# Editing a minibinder against PhnG

One arginine on a strand of PhnG offers a binder two handholds: a backbone to pair with and a positive side chain to attract a carboxylate. Around it lie hydrophobic strand surfaces and a neighboring helix. Our target is this phosphonate C-P lyase system protein from Desulfacinum, or possibly one domain of it.

Target sequence: MEPIPSNAEKELQEVRRRWMSVLAEADSEDLQSFWERYEPKPAYAVVHGPEVGLLMIQARIGGEGERFYVGEATVTRCSVRVREGRLGTAMVLGRRPRHAEIAAVLDAQLQDPRKREHLMATFVDPLWRRKQEAERREAGRVASTRVEFMTLVRGE

Starting binder, 64 residues: PLRLDGSPFTPEQLSRLERLINDAIAQAALDGRIDADEFRVAVDDDALGIRELLFSWRPLDDRQ

The two are predicted to dock like this:
């Protein structure tokens, strides 16, 4: 059987980037409320975490440019495996272990084609649209900062 | 925070930088870098002049 090349993996990655962004950035109460209504609850095992850590962030400018410190963020990361073997992952800002675990499970569920359309329609798409609208209205306004920025002092 | 030349970021630039960071964290999770201690994400943002974000992880206690 010869493999057939597909653009499906590329399209899925783009859609998955969207749902992972929504899952990570959702209000925790909204995510928890959705989870409480989500039936049937999938069977899953935790593979990694939930683990809280400090994420130090640097940026590099230009091709071979110097790094500068942007800041740091508290991040919670988690991965789970659902019964059929799909691995779900989450990395969310803040000390939010329950949020990260739920997000990881929903990431695994969204990778299942049988569940994707429903989860996209009922949770992901409405929140994505709300996010997009909010960003358009807040032109020129500083967004709520969840990253602690650092000042880089030169010449000390 | 300041730019490399010492000038302050504008509010719009800080907002853009935060979005860049959030998107990069989502990309790292997508790539399965959840258990890596260091990872980098190409962002190539001409407006901020940033080509790459680099992340270093340190665990904290698993306090709730």
């Amino acid at each position: 059987m010869e493999p057939i090349p597909s653009n499906a993996e590329k399209e899925l990655q783009e859609v998955r980037r969207r749902w992972m962004s929504v899952l990570a950035e959702a209000d925790s109460e909204d995510l928890q409320s959705f989870w409480e209504r989500y039936e049937p609850k999938p069977a899953y095992a935790v593979v990694h975490g939930p683990e809280v850590g400090l994420l130090m962030i640097q940026a590099r400018i230009g091709g071979e440019g110097e790094r500068f410190y942007v800041g740091e963020a508290t991040v919670t990361r988690c991965s789970v495996r659902v019964r059929e073997g799909r691995l779900g992952t989450a990395m969310v800002l803040g000390r939010r272990p329950r949020h990260a675990e739920i997000a990881a499970v929903l990431d695994a569920q969204l990778q299942d084609p049988r569940k994707r359309e429903h989860l996209m329609a009922t949770f992901v798409d409405p929140l994505w649209r709300r996010k997009q609208e909010a960003e358009r209205r807040e032109a020129g306004r500083v967004a709520s900062t969840r990253v602690e920025f650092m000042t880089l002092v030169r010449g000390e | 925070p300041l730019r490399l030349d010492g000038s302050p970021f504008t509010p719009e630039q800080l907002s853009r930088l935060e979005r860049l960071i959030n998107d990069a964290i989502a990309q790292a999770a997508l790539d399965g870098r959840i258990d890596a201690d260091e990872f980098r994400v190409a962002v190539d943002d001409d407006a901020l002049g940033i080509r790459e974000l680099l992340f270093s992880w340190r665990p904290l206690d698993d306090r709730q």

Every structure and outcome here is a computed prediction, and nothing has been measured.

At the start, the binder's third strand pairs with the target backbone from V52 to R60, while its helix covers target L55, I57, V70 and M91. Each candidate edits the best design so far and is compared with it. Edits arrive in groups, so explanations are inferences. Residues belong to the binder unless assigned to the target.

## R19K, D35T and E52G

Suppose we claim that R19K, D35T and E52G make a better binder. Do you agree? The prediction disagrees: binding is worse.

On the third strand, E52 forms a salt bridge with target R60. Glycine keeps the backbone pairing but gives up the charge, and its flexibility suits strands poorly. That probably outweighs loop residue T35's new contact with target H48 and backbone hydrogen bond to target R77. Helix position 19 contributes little either way.

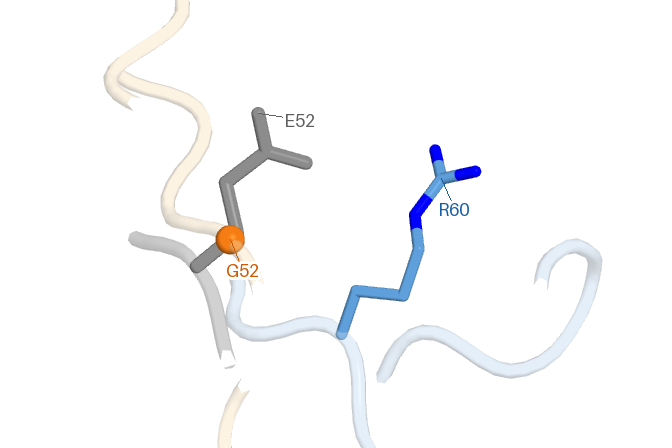
E52G beside target R60, with the old side chain in gray, the new in orange and target residues in blue. Each close-up shows one of several predicted models, with close polar atoms joined by dashes; a bond that most other predictions lack is treated as absent in the text.

## A29F and E52K

Do A29F and E52K loosen the binder's hold? Yes, the predicted hold is far weaker.

Helix residue A29 only brushes the target, whereas phenylalanine reaches target M20, T89, A90 and M91. Meanwhile, K52 replaces the salt bridge with a positive charge near target R60. Repulsion is plausible, but the bulky ring may share the blame.

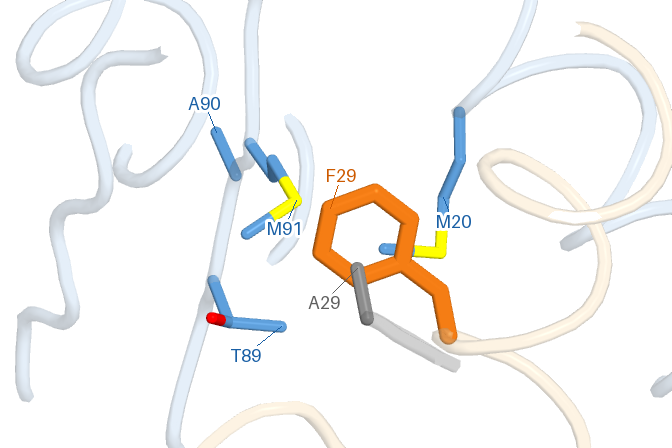
A29F with target M20, T89, A90 and M91.

## N22R and F55W

Can we order N22R with F55W without fear of losing binding? No, binding is expected to drop.

On the helix, R22 turns a glancing contact with target L93 into a fuller one. On the strand, W55 meets the same target L55 and I57 as phenylalanine did, so its bulk finds no new partner. The binder repositions, pairing its first residues with target E72 and T74 but losing contact with target I61 and F149.

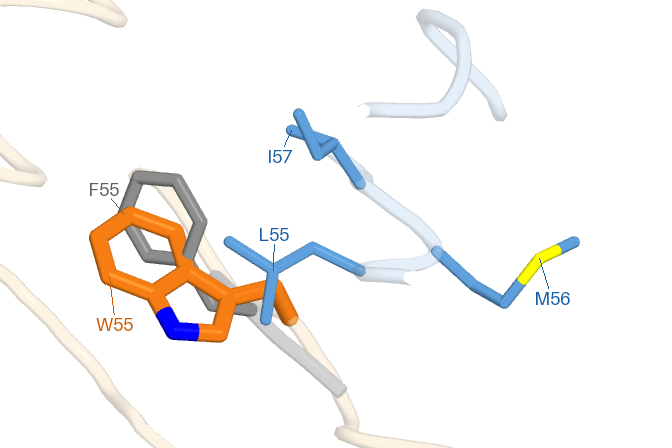
F55W with target L55, M56 and I57.

## P1V, L4W and F39I

Would you back P1V, L4W and F39I as an improvement? The modelled binding is worse.

Near the N-terminus, V1 and W4 keep their predecessors' partners, target F149 and I61. The clearer change is on the second strand, where F39 lies against target L55 and M91. Isoleucine only grazes the methionine, probably leaving this hydrophobic patch underfilled.

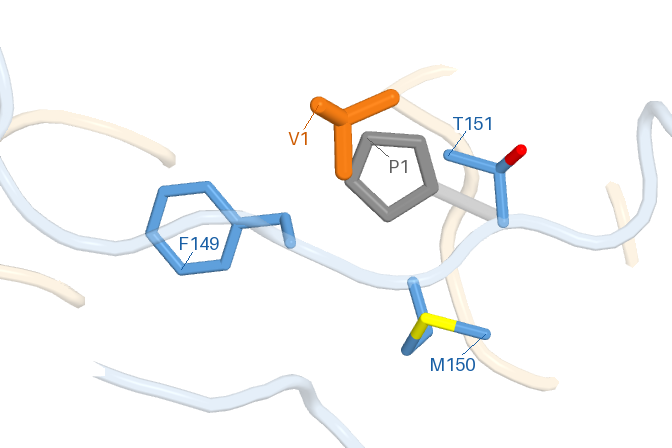
P1V with target F149, M150 and T151.

## L17E and R33H

Might L17E and R33H weaken the grip? Yes, the computed grip is weaker.

Helix residue L17 rests on target V70 and F149. Glutamate scarcely reaches the valine and leaves the phenylalanine, as we might expect of a charge facing greasy side chains. In the loop, H33 adds only faint contacts with target R77 and M91.

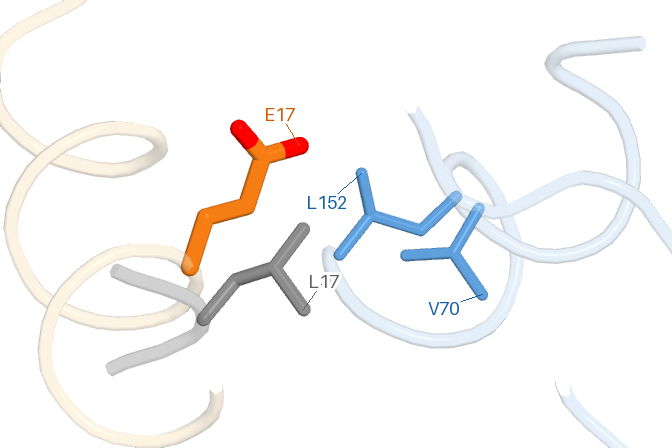
L17E with target V70 and L152, the old binder overlaid on the new pose.

## S15V and L53S

Is it safe to order S15V with L53S? No, predicted binding falls sharply.

Helix position 15 skims the target with either side chain. L53, however, sits against target A59 within the paired strand, and serine hardly reaches it. Losing that hydrophobic support is the likelier cause, and the binder's N-terminal region also loses target F68 and F149.

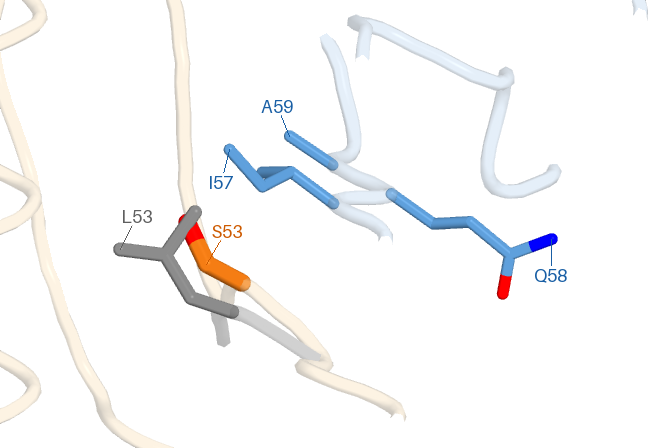
L53S with target I57, Q58 and A59.

## L17E and R51W

Someone claims that L17E with R51W binds better. Do you agree? The prediction says it binds far worse.

Glutamate again gives up L17's hydrophobic contacts. Tryptophan finds target A59, I61 and M150, but loses R51's backbone pairing with target R60, and the binder shifts. New side-chain contacts apparently cannot repay the combined losses in helix and strand.

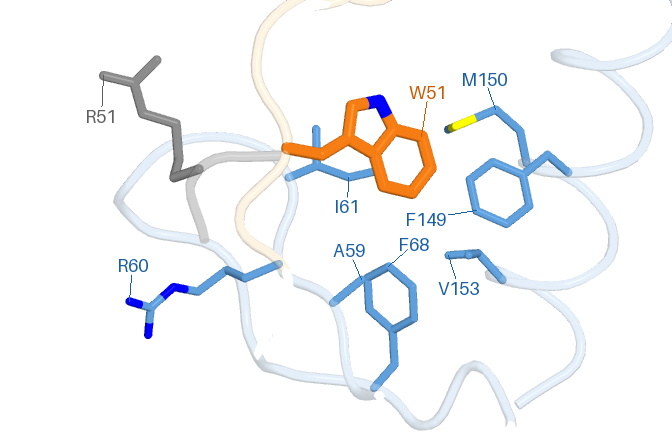
R51W with target A59, R60, I61, F68, F149, M150 and V153.

## D35G and W57F

Do D35G and W57F reduce the hold? No, the predicted hold becomes firmer.

Loop residue D35 only brushes target H48 and R77, while G35 makes a backbone hydrogen bond to that arginine, perhaps helped by glycine's flexibility. On the strand, F57 keeps tryptophan's contacts with target E51, G53, L55, V75 and R77, dropping only target V52. The smaller ring seems sufficient, though neither edit can be credited alone. Both are carried forward.

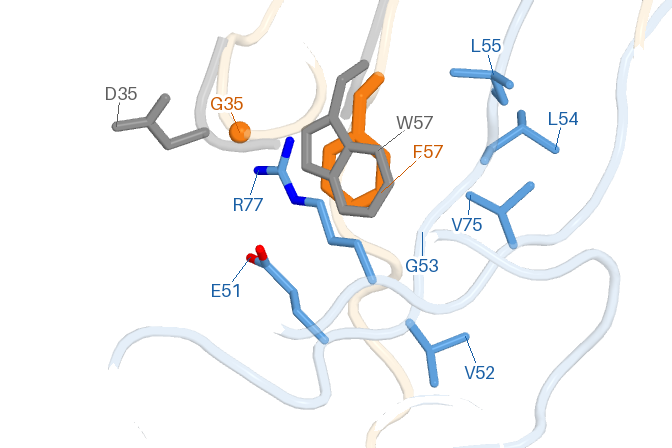
W57F and D35G with target E51, V52, G53, L54, L55, V75 and R77.

## I25K and F57Y

Could we order I25K and F57Y without worry? No, the model expects weaker binding.

Tyrosine's hydroxyl allows a hydrogen bond to target E51, but the ring loses target L55. So does helix position 25, where lysine keeps only target M91. The binder moves, and uncovering that leucine while bringing a charge to a hydrophobic patch probably costs more than the new bond returns.

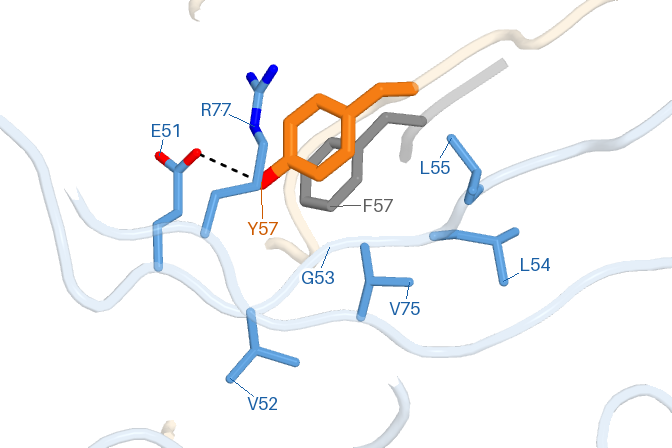
F57Y with target E51, V52, G53, L54, L55, V75 and R77.

## E18R, Q27G and G35D

Is a candidate with E18R, Q27G and G35D the stronger binder? No, it is predicted to be weaker.

Helix position 18 has only faint contacts before and after, and the restored D35 keeps the backbone bond to target R77, so that bond does not require glycine. G27 loses glutamine's hydrogen bond to target R17 and may destabilize the helix, a plausible source of the decline as the binder shifts.

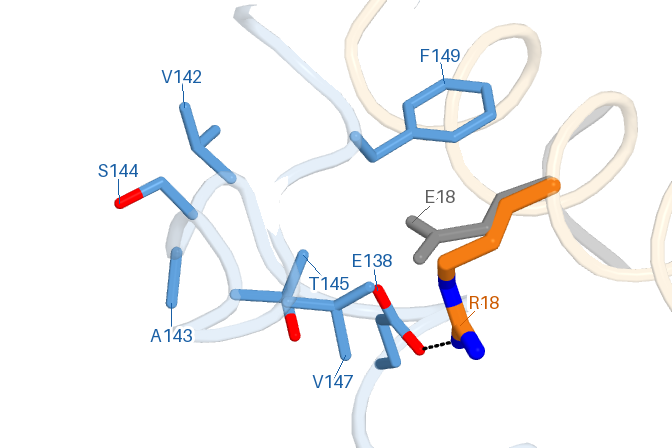
E18R with target E138, V142, A143, S144, T145, V147 and F149.

## P1E, F57W and R63A

Will P1E, F57W and R63A cost the binder some grip? Yes, the modelled grip loosens.

E1 leaves target F149 and M150 for a salt bridge with target R96, and the first strand pairs along target V70 to T74. W57 regains target V52, while A63 in the tail barely reaches target R95. In this altered placement, L14 and L17 lose target F149 and G35 loses its bond to target R77. The contacts do not single out a cause.

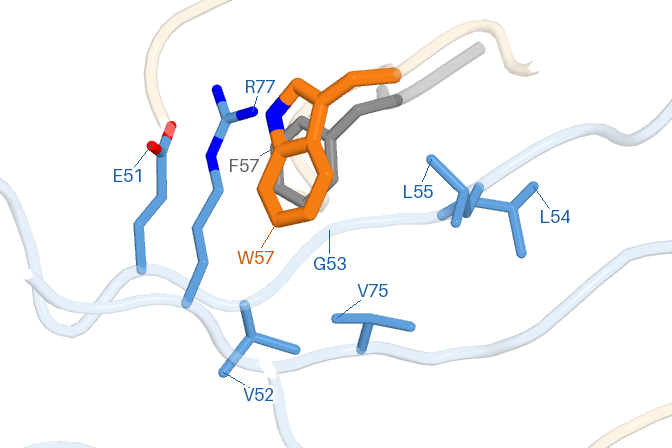
F57W with target E51, V52, G53, L54, L55, V75 and R77.

## L14Y and F55L

Can we order L14Y and F55L and keep our binding? Yes, it is predicted to stay about level.

On the helix, Y14 meets target F149 just as leucine did. On the strand, L55 preserves phenylalanine's contacts with target L55 and I57, suggesting that this spot needs no aromatic ring. With no clear gain, the best design so far stands.

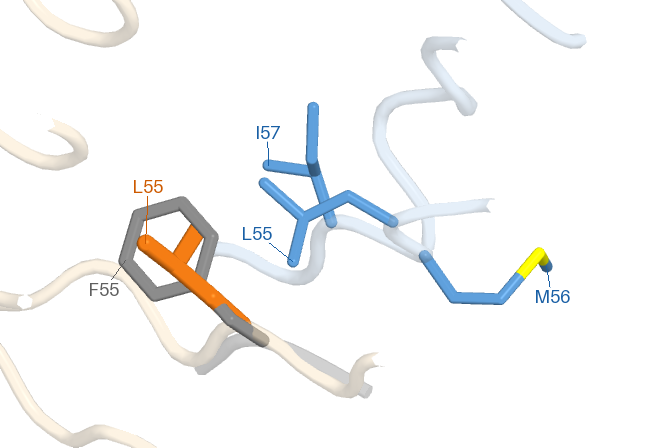
F55L with target L55, M56 and I57.

## R3N, E18L and I50D

What about the claim that R3N, E18L and I50D improve binding? The computed result is far worse.

I50, just before the third strand, rests against target A59. Aspartate abandons that contact and brings a charge toward target I61, probably a poor exchange. The binder settles differently, with L18 reaching target L93 from the helix and N3 merely grazing target F149.

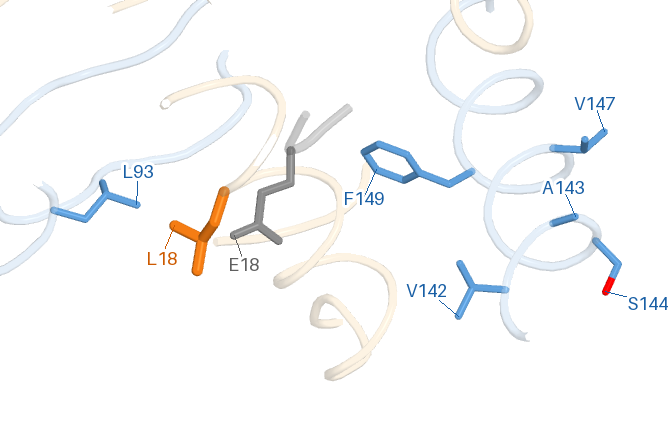
E18L with target L93, V142, A143, S144, V147 and F149.

## R3K and A29F

Do R3K and A29F weaken the hold? Yes, the hold is predicted to slip.

Position 3 has no lasting target contact with either side chain, which directs suspicion to F29. It again extends from target M20 to T89, A90 and M91, but the binder is displaced, and P1 and L14 lose target F149. The ring may be too large for this space.

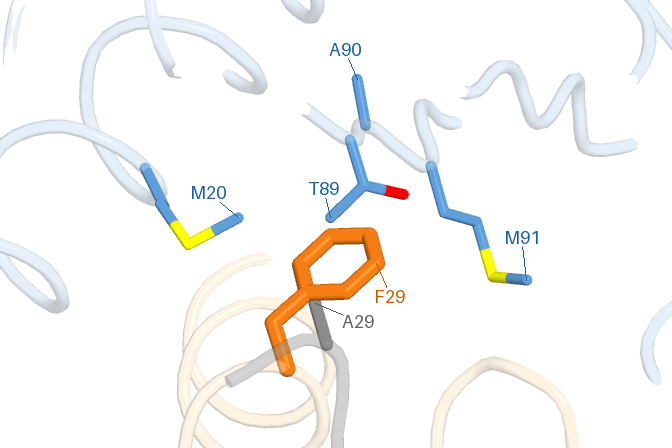
A29F with target M20, T89, A90 and M91.

## I21E, F39L and F57A

Would you order I21E, F39L and F57A, trusting binding to survive? The prediction warns of a large drop.

E21 puts a charge against target I57, where the helix had an isoleucine. L39 loses target L55 and M91, and A57 gives up nearly everything the ring touched. The binder shifts, probably because so much hydrophobic cover disappears at once.

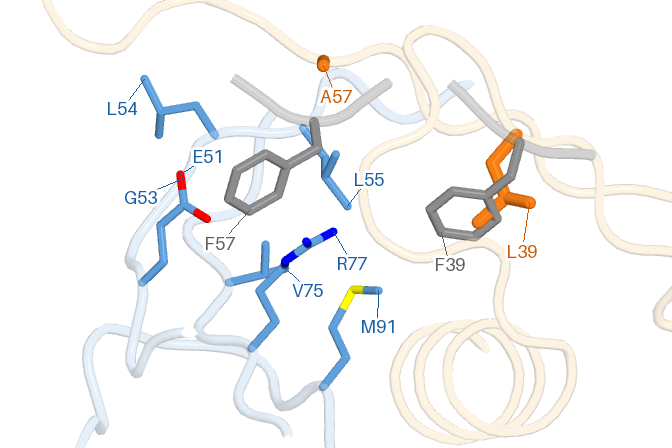
F57A and F39L with target E51, G53, L54, L55, V75, R77 and M91.

## P8R, A26H and I34V

Suppose P8R, A26H and I34V are said to bind better. Do you agree? The prediction does: binding improves.

In a loop, R8 reaches target F68, where proline had no steady partner. On the helix, H26 turns alanine's faint contacts into packing against target S21 and E25 and a hydrogen bond to that glutamate. Loop residue V34 keeps its backbone bond to target R77 and its contact with target T89, trading target A90 and M91 for target H48, R77 and C78.

The binder also shifts, with P1 leaving target F149 to pair with target T74. That pairing appeared in losing candidates too, so it is not enough by itself. All three edits are carried forward, with the credit shared.

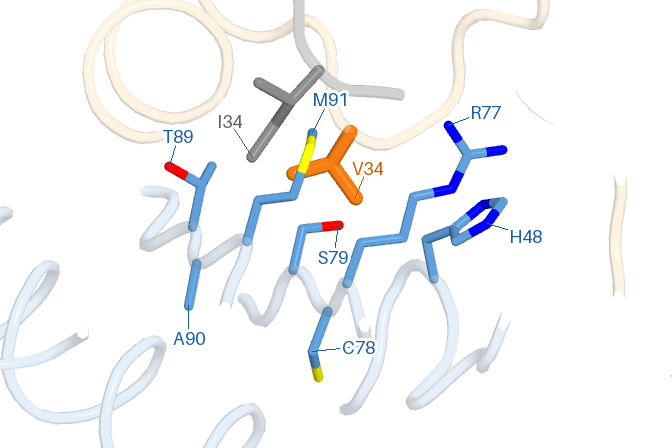
I34V with target H48, R77, C78, S79, T89, A90 and M91.

## I21H, L54S and R63W

Do I21H, L54S and R63W lessen the hold? Yes, the expected hold is weaker.

S54 retains backbone pairing with target Q58 but loses leucine's packing against target Q58, A59 and R67. H21 still meets target I57, with a more polar side chain. The tail's new contact, W63 with target V52, apparently does not compensate.

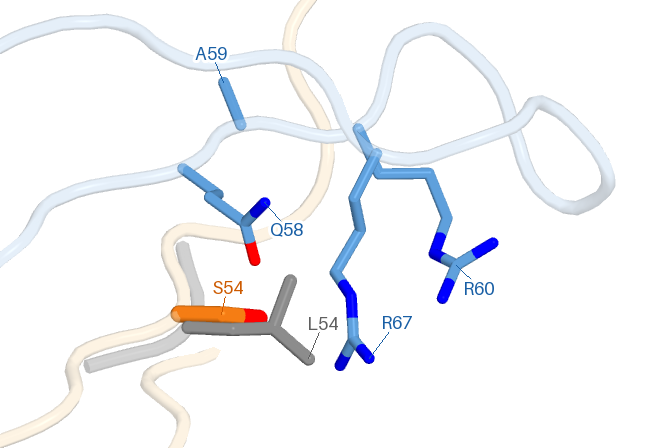
L54S with target Q58, A59, R60 and R67.

## The resulting design

The best design overall carries P8R, A26H, I34V, D35G and W57F. It is predicted to bind far better than the start, with a confidently modelled interface.

Final sequence: PLRLDGSRFTPEQLSRLERLINDAIHQAALDGRVGADEFRVAVDDDALGIRELLFSFRPLDDRQ

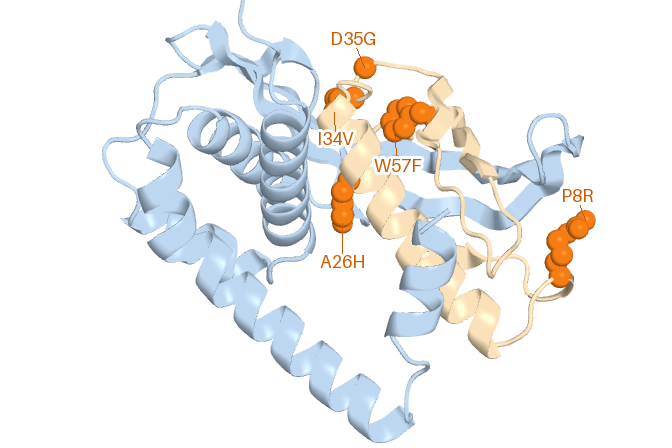
The final complex, with the target pale blue, the binder pale orange and side chains that differ from the start as orange spheres.

## What this target wants

The predictions favor a binder strand paired along target V52 to R60, with glutamate at 52 facing the arginine. They favor hydrophobic side chains at 50, 53 and 54 around target A59, phenylalanine or leucine at 55, and phenylalanine at 39 and 57 over target L55. The helix does best with L17, I21 and I25 covering target V70, I57, L55 and M91.

Around that core, the favored design has H26 and Q27 hydrogen bonded to target E25 and R17, a loop with V34 and G35 beside target R77, R8 against target F68, and a first strand paired along target V70 to T74.

The predictions discourage charged or small polar residues at the hydrophobic positions, loss of the acid at 52, and extra bulk at 29, 51 or 55. Since no edit was tried alone, these preferences rest on combinations, and a new contact is worth judging alongside whatever it displaces.